The target is a sigma factor from Micromonospora.

Target sequence: MDGAEPAFEEFVRARWTSPVRYGYVLTGSPHDAADLAQEALARLGSAWPRVVRRDNPDAYVRTTMARLHISW

Starting nanobody, numbered sequentially along the chain: QVQLVETGGGSVQAGDSLTLSCAASERIDSFLVLGWYRQVPGKEREPVAALRVLSGKTNYADSVEGRFTISRDNAKNTMYLRMSSLKPEDTAVYYCAAIADGYSGPGFDYWGQGTQVTVSS

Computed backbone of the complex, before any changes:
């Protein structure tokens, strides 16, 4: 389904700075914050059809980042 | 429900190497984080190593850095902890653990039953 891919890309363009700021709150490091946000957004991309239909993409990203961060 | 099973524990001498395996009942590449913890009786379980599945980024406890390596083999549905230059202080029960997508909580979602590692002087 072609429409899902453009919608995800639009979401990322519009909102990518928000997860990076959240990542900085979690890690205290700009580099680690960017890495964390990038991994969470990649996960959202794979889950996009499910998440956009049944969940809140912003909440999914924040929850994923928090769970990735718990690893240390 | 996800099941994790550790193997490879045993008794070795200080300076030896040992590799632990953890087989998963689901695809290992579907997890967010894979990890190893250890516990000495009477103490709290402590982190040893963690691997972020998508990025491949790893973290290690200071006490094992440079000696232990976490890895995985997606085809075998298995994660590993390669332990080298073992010390008596590494004696513990070792647990593998995983964080799955779709769960929200403060810890690892799944844990193995543990495997004993004993390192003698």
């Amino acid at each position: 389904m072609d429409g899902a891919e453009p919608a995800f890309e639009e979401f990322v363009r519009a909102r990518w700075t928000s997860p990076v700021r959240y990542g900085y709150v979690l890690t205290g490091s700009p580099h680690d914050a960017a890495d964390l946000a990038q991994e969470a957004l990649a996960r959202l991309g794979s889950a996009w059809p499910r998440v956009v239909r049944r969940d809140n993409p912003d909440a999914y990203v924040r929850t994923t980042m928090a769970r990735l961060h718990i690893s240390w | 429900q996800v099941q994790l099973v550790e193997t490879g524990g045993g008794s070795v001498q200080a300076g030896d190497s040992l590799t632990l395996s953890c087989a998963a009942s689901e695809r290992i590449d579907s997890f967010l984080v894979l990890g190893w913890y250890r516990q000495v009786p009477g103490k709290e379980r402590e982190p040893v190593a963690a691997l972020r599945v998508l990025s491949g980024k790893t973290n290690y406890a200071d006490s094992v850095e440079g000696r232990f390596t976490i890895s995985r083999d997606n085809a075998k549905n298995t994660m590993y902890l390669r332990m080298s230059s073992l010390k008596p202080e590494d004696t513990a029960v070792y647990y593998c653990a995983a964080i799955a997508d779709g769960y929200s909580g403060p810890g690892f979602d799944y844990w193995g039953q543990g495997t004993q590692v004993t390192v003698s002087s």

Every structure and effect reported here rests on a computer's prediction of the interface, not on measurement.

## Design 1: Phe31→Tyr

The model suggests that Phe31→Tyr, in the binder's CDR1, leaves affinity about where it was. Both residues hydrogen-bond to target Arg43 through the backbone, which probably makes the added hydroxyl immaterial. The starting nanobody remains the template, the best design so far, on which each swap is made.

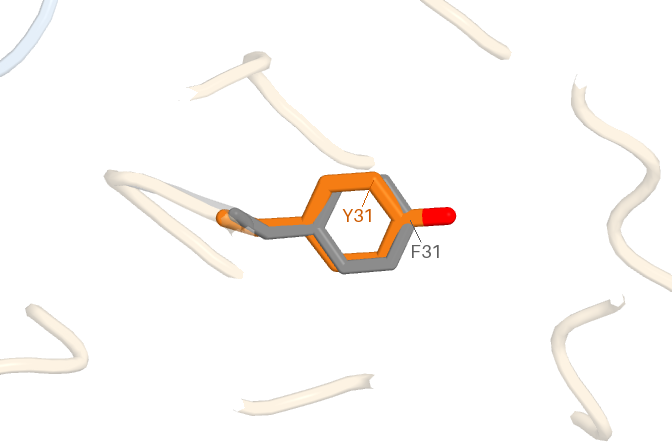
Phe31→Tyr, with the old side chain gray and the new one orange; target residues, blue in these close-ups, are too distant to appear here. Dashes in these pictures mark polar contacts in a single prediction; the text follows the consensus of the predictions, so the two can differ.

## Design 2: Leu32→Gln

The Leu32→Gln variant's predicted affinity is lower than the template's. Leucine in this CDR1 position rests against target Arg43 and Thr64, whereas the glutamine variant cannot be placed reliably. A polar amide may be a poor substitute for hydrocarbon against the nonpolar parts of those side chains. Leu32 stays.

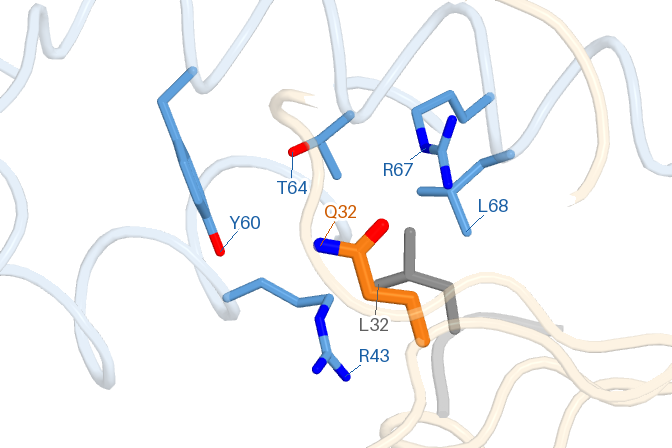
Leu32→Gln beside target Arg43, Tyr60, Thr64, Arg67 and Leu68.

## Design 3: Ser30→Gly

Ser30→Gly, also in CDR1, is predicted to leave binding essentially unchanged. Serine and glycine alike only graze target Arg43, so the hydroxyl seems to contribute little. The template is kept.

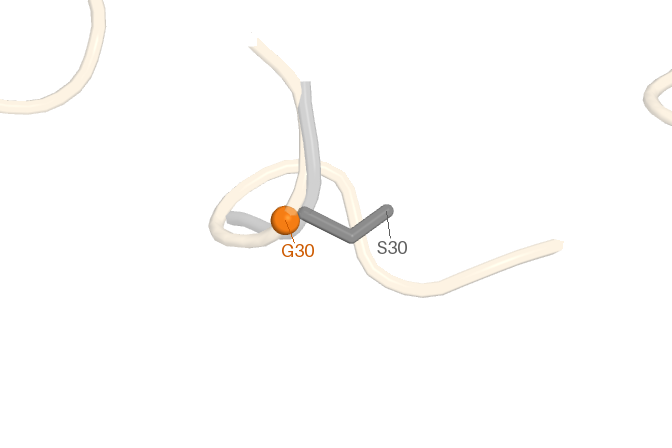
Ser30→Gly, with no target residue near enough to show.

## Design 4: Ser30→Thr

With Ser30→Thr introduced, computed affinity holds steady. Threonine brushes target Arg43 as lightly as serine does. A backbone hydrogen bond appears between binder Gly107 and target Arg67, without evident benefit, and the swap is not adopted.

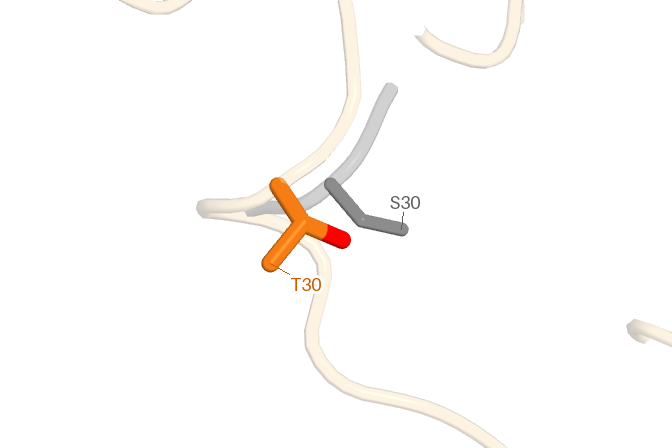
Ser30→Thr, with no target residue in range.

## Design 5: Leu54→Met

Calculations indicate that Leu54→Met, in CDR2, is neutral toward complex formation. Methionine covers the same helical patch as leucine, target Glu39, Ala42 and Arg43, although binder Val33 loses touch with target Ser71. Either sizeable hydrophobic side chain appears to serve. The template keeps leucine.

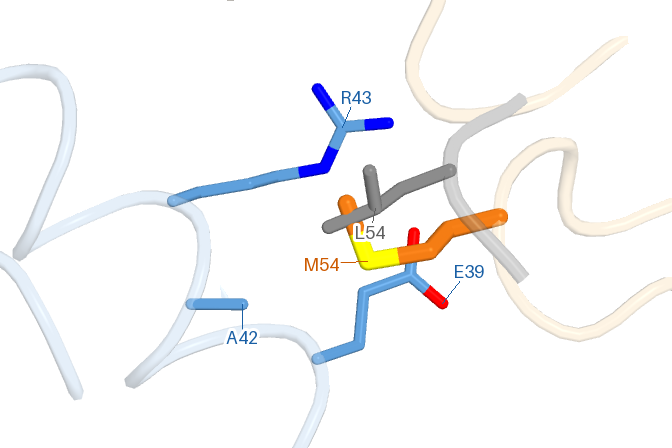
Leu54→Met against target Glu39, Ala42 and Arg43.

## Design 6: Asp101→Asn

After Asp101→Asn, in CDR3, the binder is expected to bind more tightly. Aspartate forms a salt bridge with target Arg50 and a hydrogen bond with target Tyr60; neutral asparagine only skims the target's Arg43 and Tyr60. Binder Val33 also leaves target Ser71. These losses do not explain the gain. This design becomes the template.

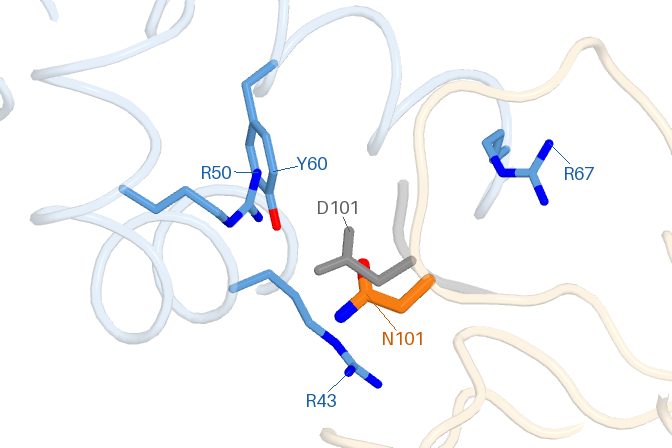
Asp101→Asn among target Arg43, Arg50, Tyr60 and Arg67.

## Design 7: Val33→Gln

The model suggests that Val33→Gln, in CDR1, raises affinity. Valine lies against target Leu68 and Ile70. Glutamine keeps the Leu68 contact and hydrogen-bonds to that residue's backbone, a plausible source of the gain, since valine's side chain has no polar group to offer.

Other contacts shift too. Binder Pro47 meets target Ile70, while binder Ser55 gains a backbone hydrogen bond with target Glu39 and binder Leu54 loses contact with it. Binder Lys57 moves from target Asp32 to Asp35. Gln33 joins the template.

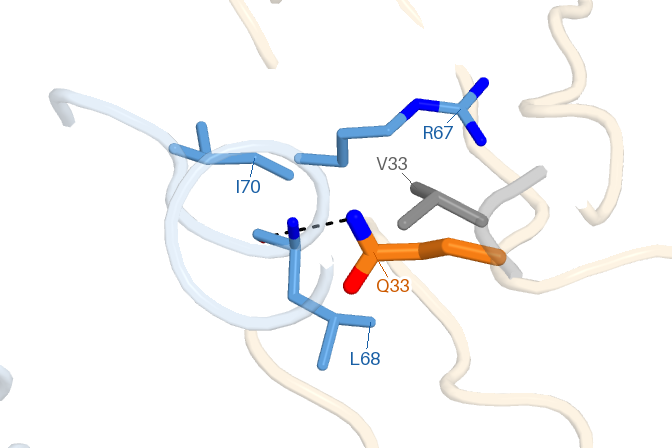
Val33→Gln beside target Arg67, Leu68 and Ile70.

## Design 8: Ile99→Trp

Compared with the template, the Ile99→Trp variant has a much lower predicted affinity. Isoleucine in this CDR3 position leans on target Arg67; with tryptophan, no dependable arrangement of the complex emerges. The bulky indole may simply not fit. Ile99 stays.

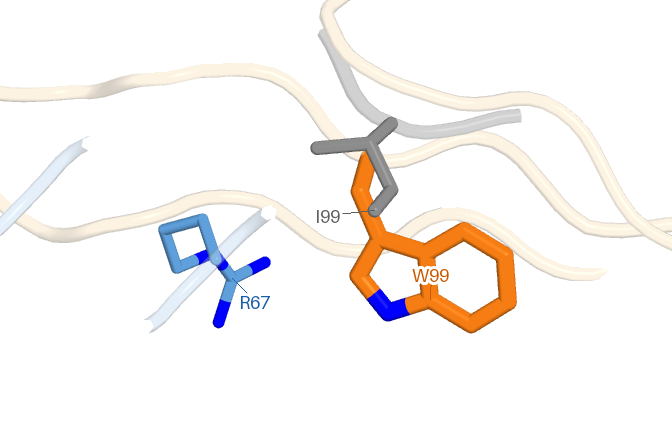
Ile99→Trp next to target Arg67.

## Design 9: Lys57→Asp

Lys57→Asp, in CDR2, is predicted to weaken binding greatly. Lysine lies against target Asp35 and forms a salt bridge with it. Aspartate makes no lasting target contact, and binder Ala100 loses its backbone hydrogen bond to target Arg67. The charge reversal probably turns attraction into repulsion. Lys57 is retained.

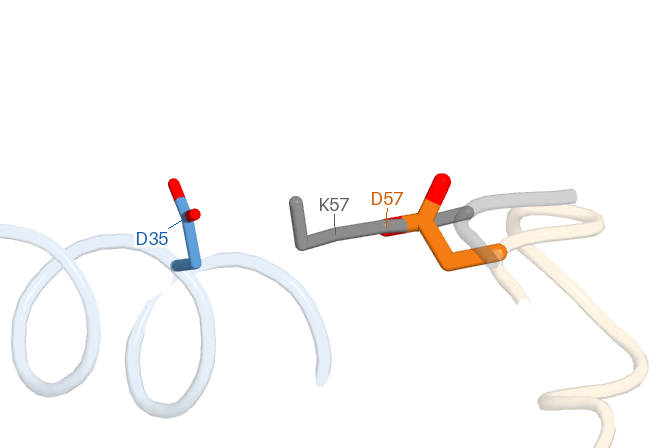
Lys57→Asp near target Asp35.

## Design 10: Leu54→Gly

With Leu54→Gly introduced, computed affinity falls sharply. The template's leucine covers target Ala42 and Arg43, while the glycine variant has no trustworthy bound structure. Since methionine is tolerated here, the position seems to need hydrophobic bulk more than one exact shape. The swap is dropped.

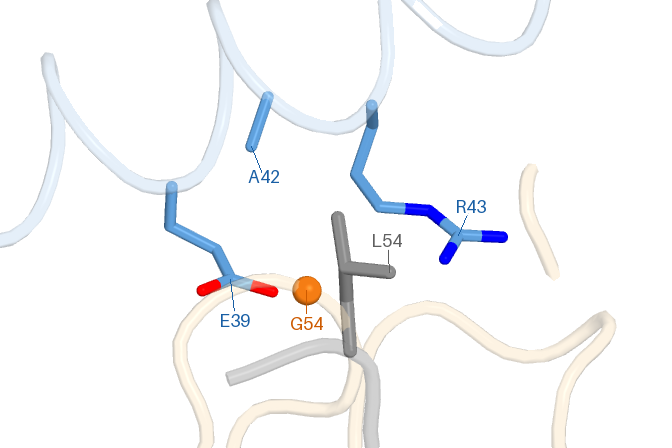
Leu54→Gly opposite target Glu39, Ala42 and Arg43.

## Design 11: Gly105→Pro/Asp109→Asn

Calculations indicate that Gly105→Pro/Asp109→Asn, both in CDR3, strongly disfavors complex formation. In the template, Gly105 grazes target Arg67 and Asp109 forms a salt bridge with it; the variant cannot be positioned with confidence. Proline may constrain the loop, and asparagine removes a charge, but their effects cannot be separated. Neither is kept.

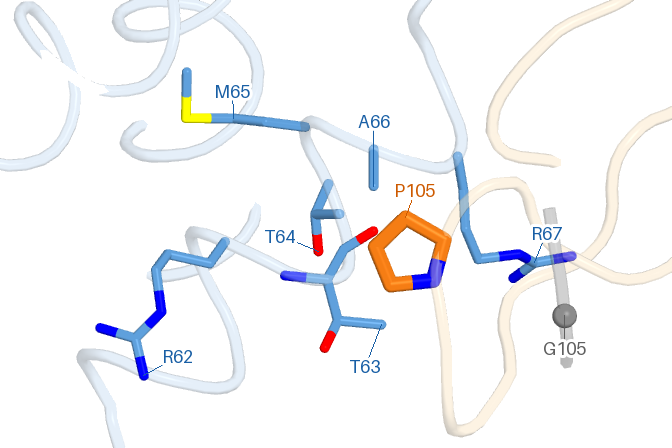
Gly105→Pro, with the variant laid onto the earlier design's pose, beside target residues Arg62 through Arg67.

## Design 12: Ser30→Asp/Asn101→Asp

After Ser30→Asp/Asn101→Asp, the binder is expected to bind more tightly. Position 30 has no persistent target contact before or after. At 101, asparagine's glancing contacts give way to a salt bridge with target Arg43, a different partner from the Arg50 of the starting design. Binder Leu32 gains contact with target Arg67, and binder Phe31 loses its backbone bond to Arg43.

Added negative charge may suit this arginine-rich face. Yet removing the same charge at 101 helps in design 6, so its value may depend on context, and neither swap can take sole credit. Both enter the template.

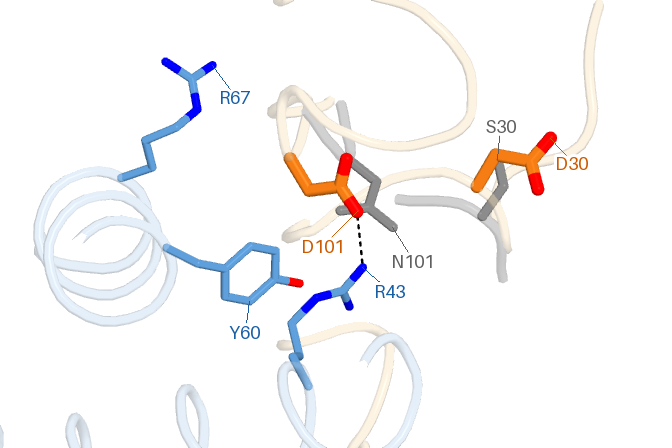
Ser30→Asp/Asn101→Asp, with target Arg43, Tyr60 and Arg67.

## Design 13: Phe31→Leu/Tyr103→Leu

The model suggests that Phe31→Leu/Tyr103→Leu lowers affinity. In CDR3, Tyr103 rests on target Val51 and Tyr60 and hydrogen-bonds to target Asp55. Leucine touches the target's Asp55, Tyr60 and Thr63 but lacks that bond. Binder Leu31 makes a backbone hydrogen bond to target Arg43, which phenylalanine only brushes, while binder Leu32 loses target Arg67. Either swap could be responsible, and the template stands.

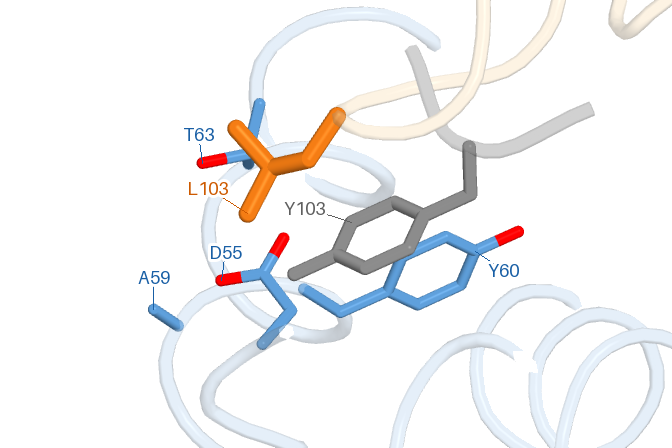
Tyr103→Leu, with the old binder laid onto the new pose, near target Asp55, Ala59, Tyr60 and Thr63.

## Design 14: Gln33→Leu/Ile99→Ser

The Gln33→Leu/Ile99→Ser variant's predicted affinity is below the template's. Leu33 touches target Leu68 and Ile70 but cannot make glutamine's hydrogen bond. Position 99 only skims target Arg67 with either residue. New contacts join binder Asp101, Gly105 and Phe108 to target Arg50, Arg67 and Ile70, respectively, without rescuing the design. The missing bond at 33 is a plausible cause, though Ser99 may contribute. Both swaps are discarded.

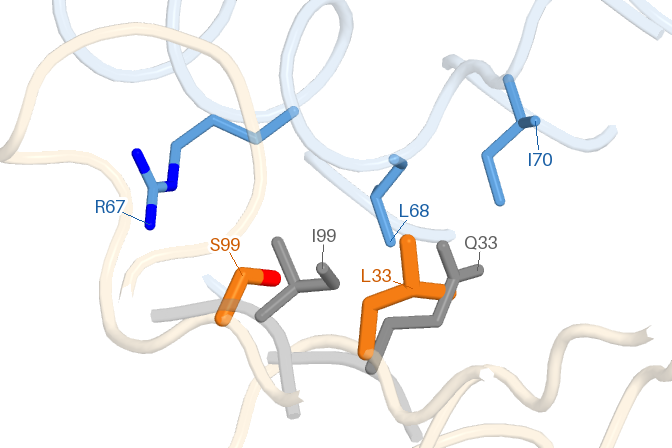
Gln33→Leu/Ile99→Ser beside target Arg67, Leu68 and Ile70.

## Design 15: Tyr103→Leu/Phe108→His

Tyr103→Leu/Phe108→His, both in CDR3, is predicted to leave binding about the same. Leu103 gives up the bond to target Asp55 but keeps the target's Val51 and Tyr60, adding contact with Arg50 and a backbone hydrogen bond to Arg54. Where Phe108 has no regular partner, histidine makes a backbone hydrogen bond to target Arg67. Binder Phe31 also regains its bond to target Arg43. Tyrosine therefore seems replaceable at 103, perhaps because other contacts compensate. The template is unchanged.

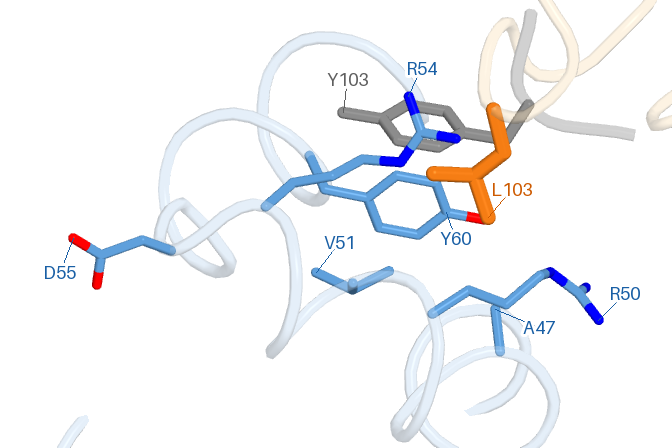
Tyr103→Leu among target Ala47, Arg50, Val51, Arg54, Asp55 and Tyr60.

## Design 16: Pro106→Asp

With Pro106→Asp introduced in CDR3, computed affinity holds steady. Neither residue engages the target consistently, so the new charge apparently finds no partner. Binder Phe31 recovers its backbone bond to target Arg43, to no clear effect. Pro106 stays.

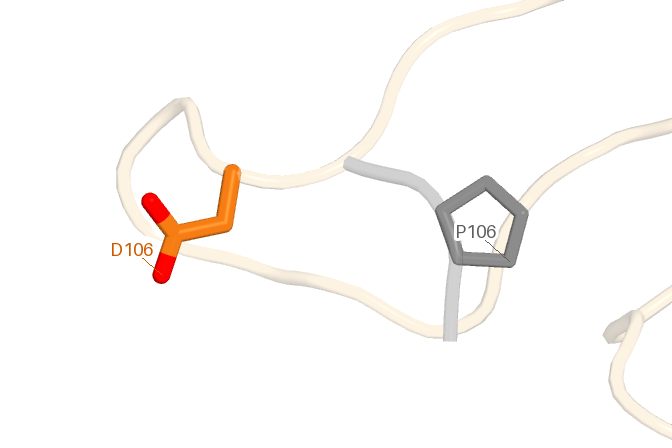
Pro106→Asp, with the old binder laid onto the new pose and no target residue close enough to show.

## Design 17: Gly102→Pro/Gly105→Leu

Calculations indicate that Gly102→Pro/Gly105→Leu, in CDR3, is roughly neutral toward complex formation. Neither glycine holds a target contact, nor does Leu105, but Pro102 settles against target Tyr60, Thr63 and Arg67. Binder Asp101 gains a hydrogen bond to Tyr60, while binder Asp109 loses its salt bridge to Arg67. Gains and losses may cancel, and the template is retained.

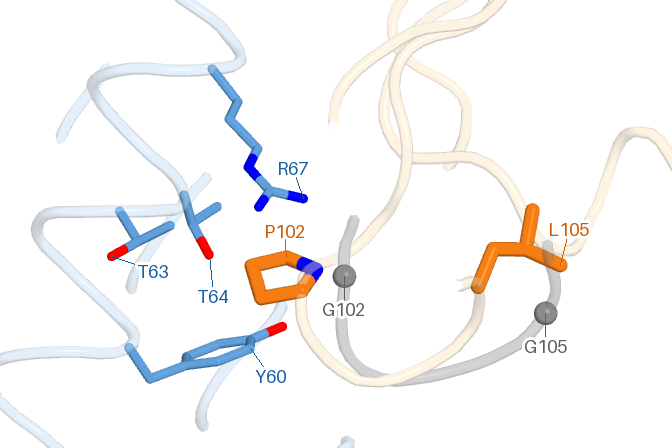
Gly102→Pro/Gly105→Leu, with target Tyr60, Thr63, Thr64 and Arg67.

## Design 18: Leu32→Phe/Gln33→Leu

After Leu32→Phe/Gln33→Leu, the binder is expected to bind far more loosely. Leu32 touches target Arg43, Arg67 and Leu68, whereas phenylalanine meets Arg43 and Thr64. Leu33 again touches target Leu68 and Ile70 without glutamine's hydrogen bond.

Binder Arg52 loses target Leu68, and binder Ala100 loses its bond to target Arg67. New backbone bonds, from binder Asp30 and Phe31 to Arg43 and from binder Asp101 to Arg67, do not compensate. A poorly fitting ring may compound the lost bond at 33, though neither swap is isolated. Neither is adopted.

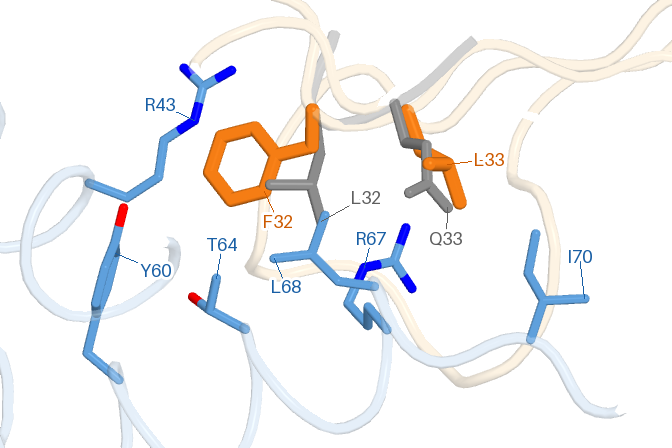
Leu32→Phe/Gln33→Leu among target Arg43, Tyr60, Thr64, Arg67, Leu68 and Ile70.

## The overall best design

Design 12 is the best overall, with a confidently modelled interface and a predicted affinity far above that of the starting nanobody. Because position 101 returns to aspartate, its net changes are Ser30→Asp/Val33→Gln.

Final sequence: QVQLVETGGGSVQAGDSLTLSCAASERIDDFLQLGWYRQVPGKEREPVAALRVLSGKTNYADSVEGRFTISRDNAKNTMYLRMSSLKPEDTAVYYCAAIADGYSGPGFDYWGQGTQVTVSS

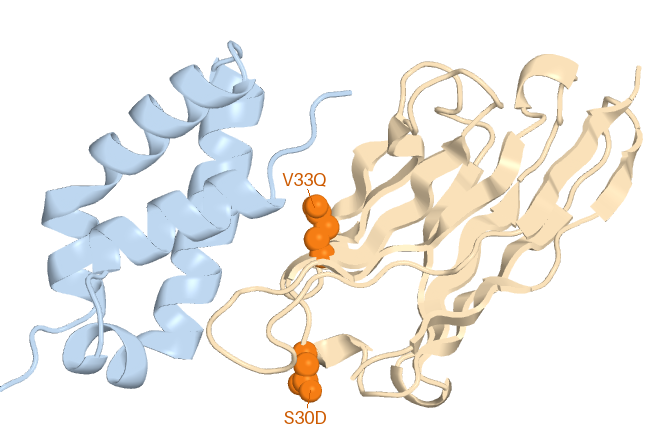
The final complex, with the target pale blue, the binder pale orange and the side chains that differ from the start as orange spheres.

## What the target wants

In CDR1, the predictions favor leucine at 32, against target Arg43, Arg67 and Leu68, and glutamine at 33, bonding to the Leu68 backbone. In CDR2, they favor leucine or methionine at 54, over target Ala42 and Arg43, and a positive side chain at 57, facing target Asp35. Binder Arg52 and Ser55 engage target Asp35 and Glu39, respectively, while binder Pro47, Ala50, Asn59 and Ala61 surround target Trp72, although none of these six is varied.

In CDR3, the best design pairs Asp101 with target Arg43, and both Asp109 and the Ala100 backbone with target Arg67. Tyr103 covers target Val51 and Tyr60. These contacts look more negotiable: the charge at 101 does not always help, and some designs lose Tyr103 or the Asp109 salt bridge at no apparent cost. Binder positions 30 and 106 tolerate change.

The predictions argue against glutamine at 32, glycine at 54, aspartate at 57 and tryptophan at 99. They also disfavor both combinations containing leucine at 33, as well as Phe31→Leu/Tyr103→Leu and Gly105→Pro/Asp109→Asn.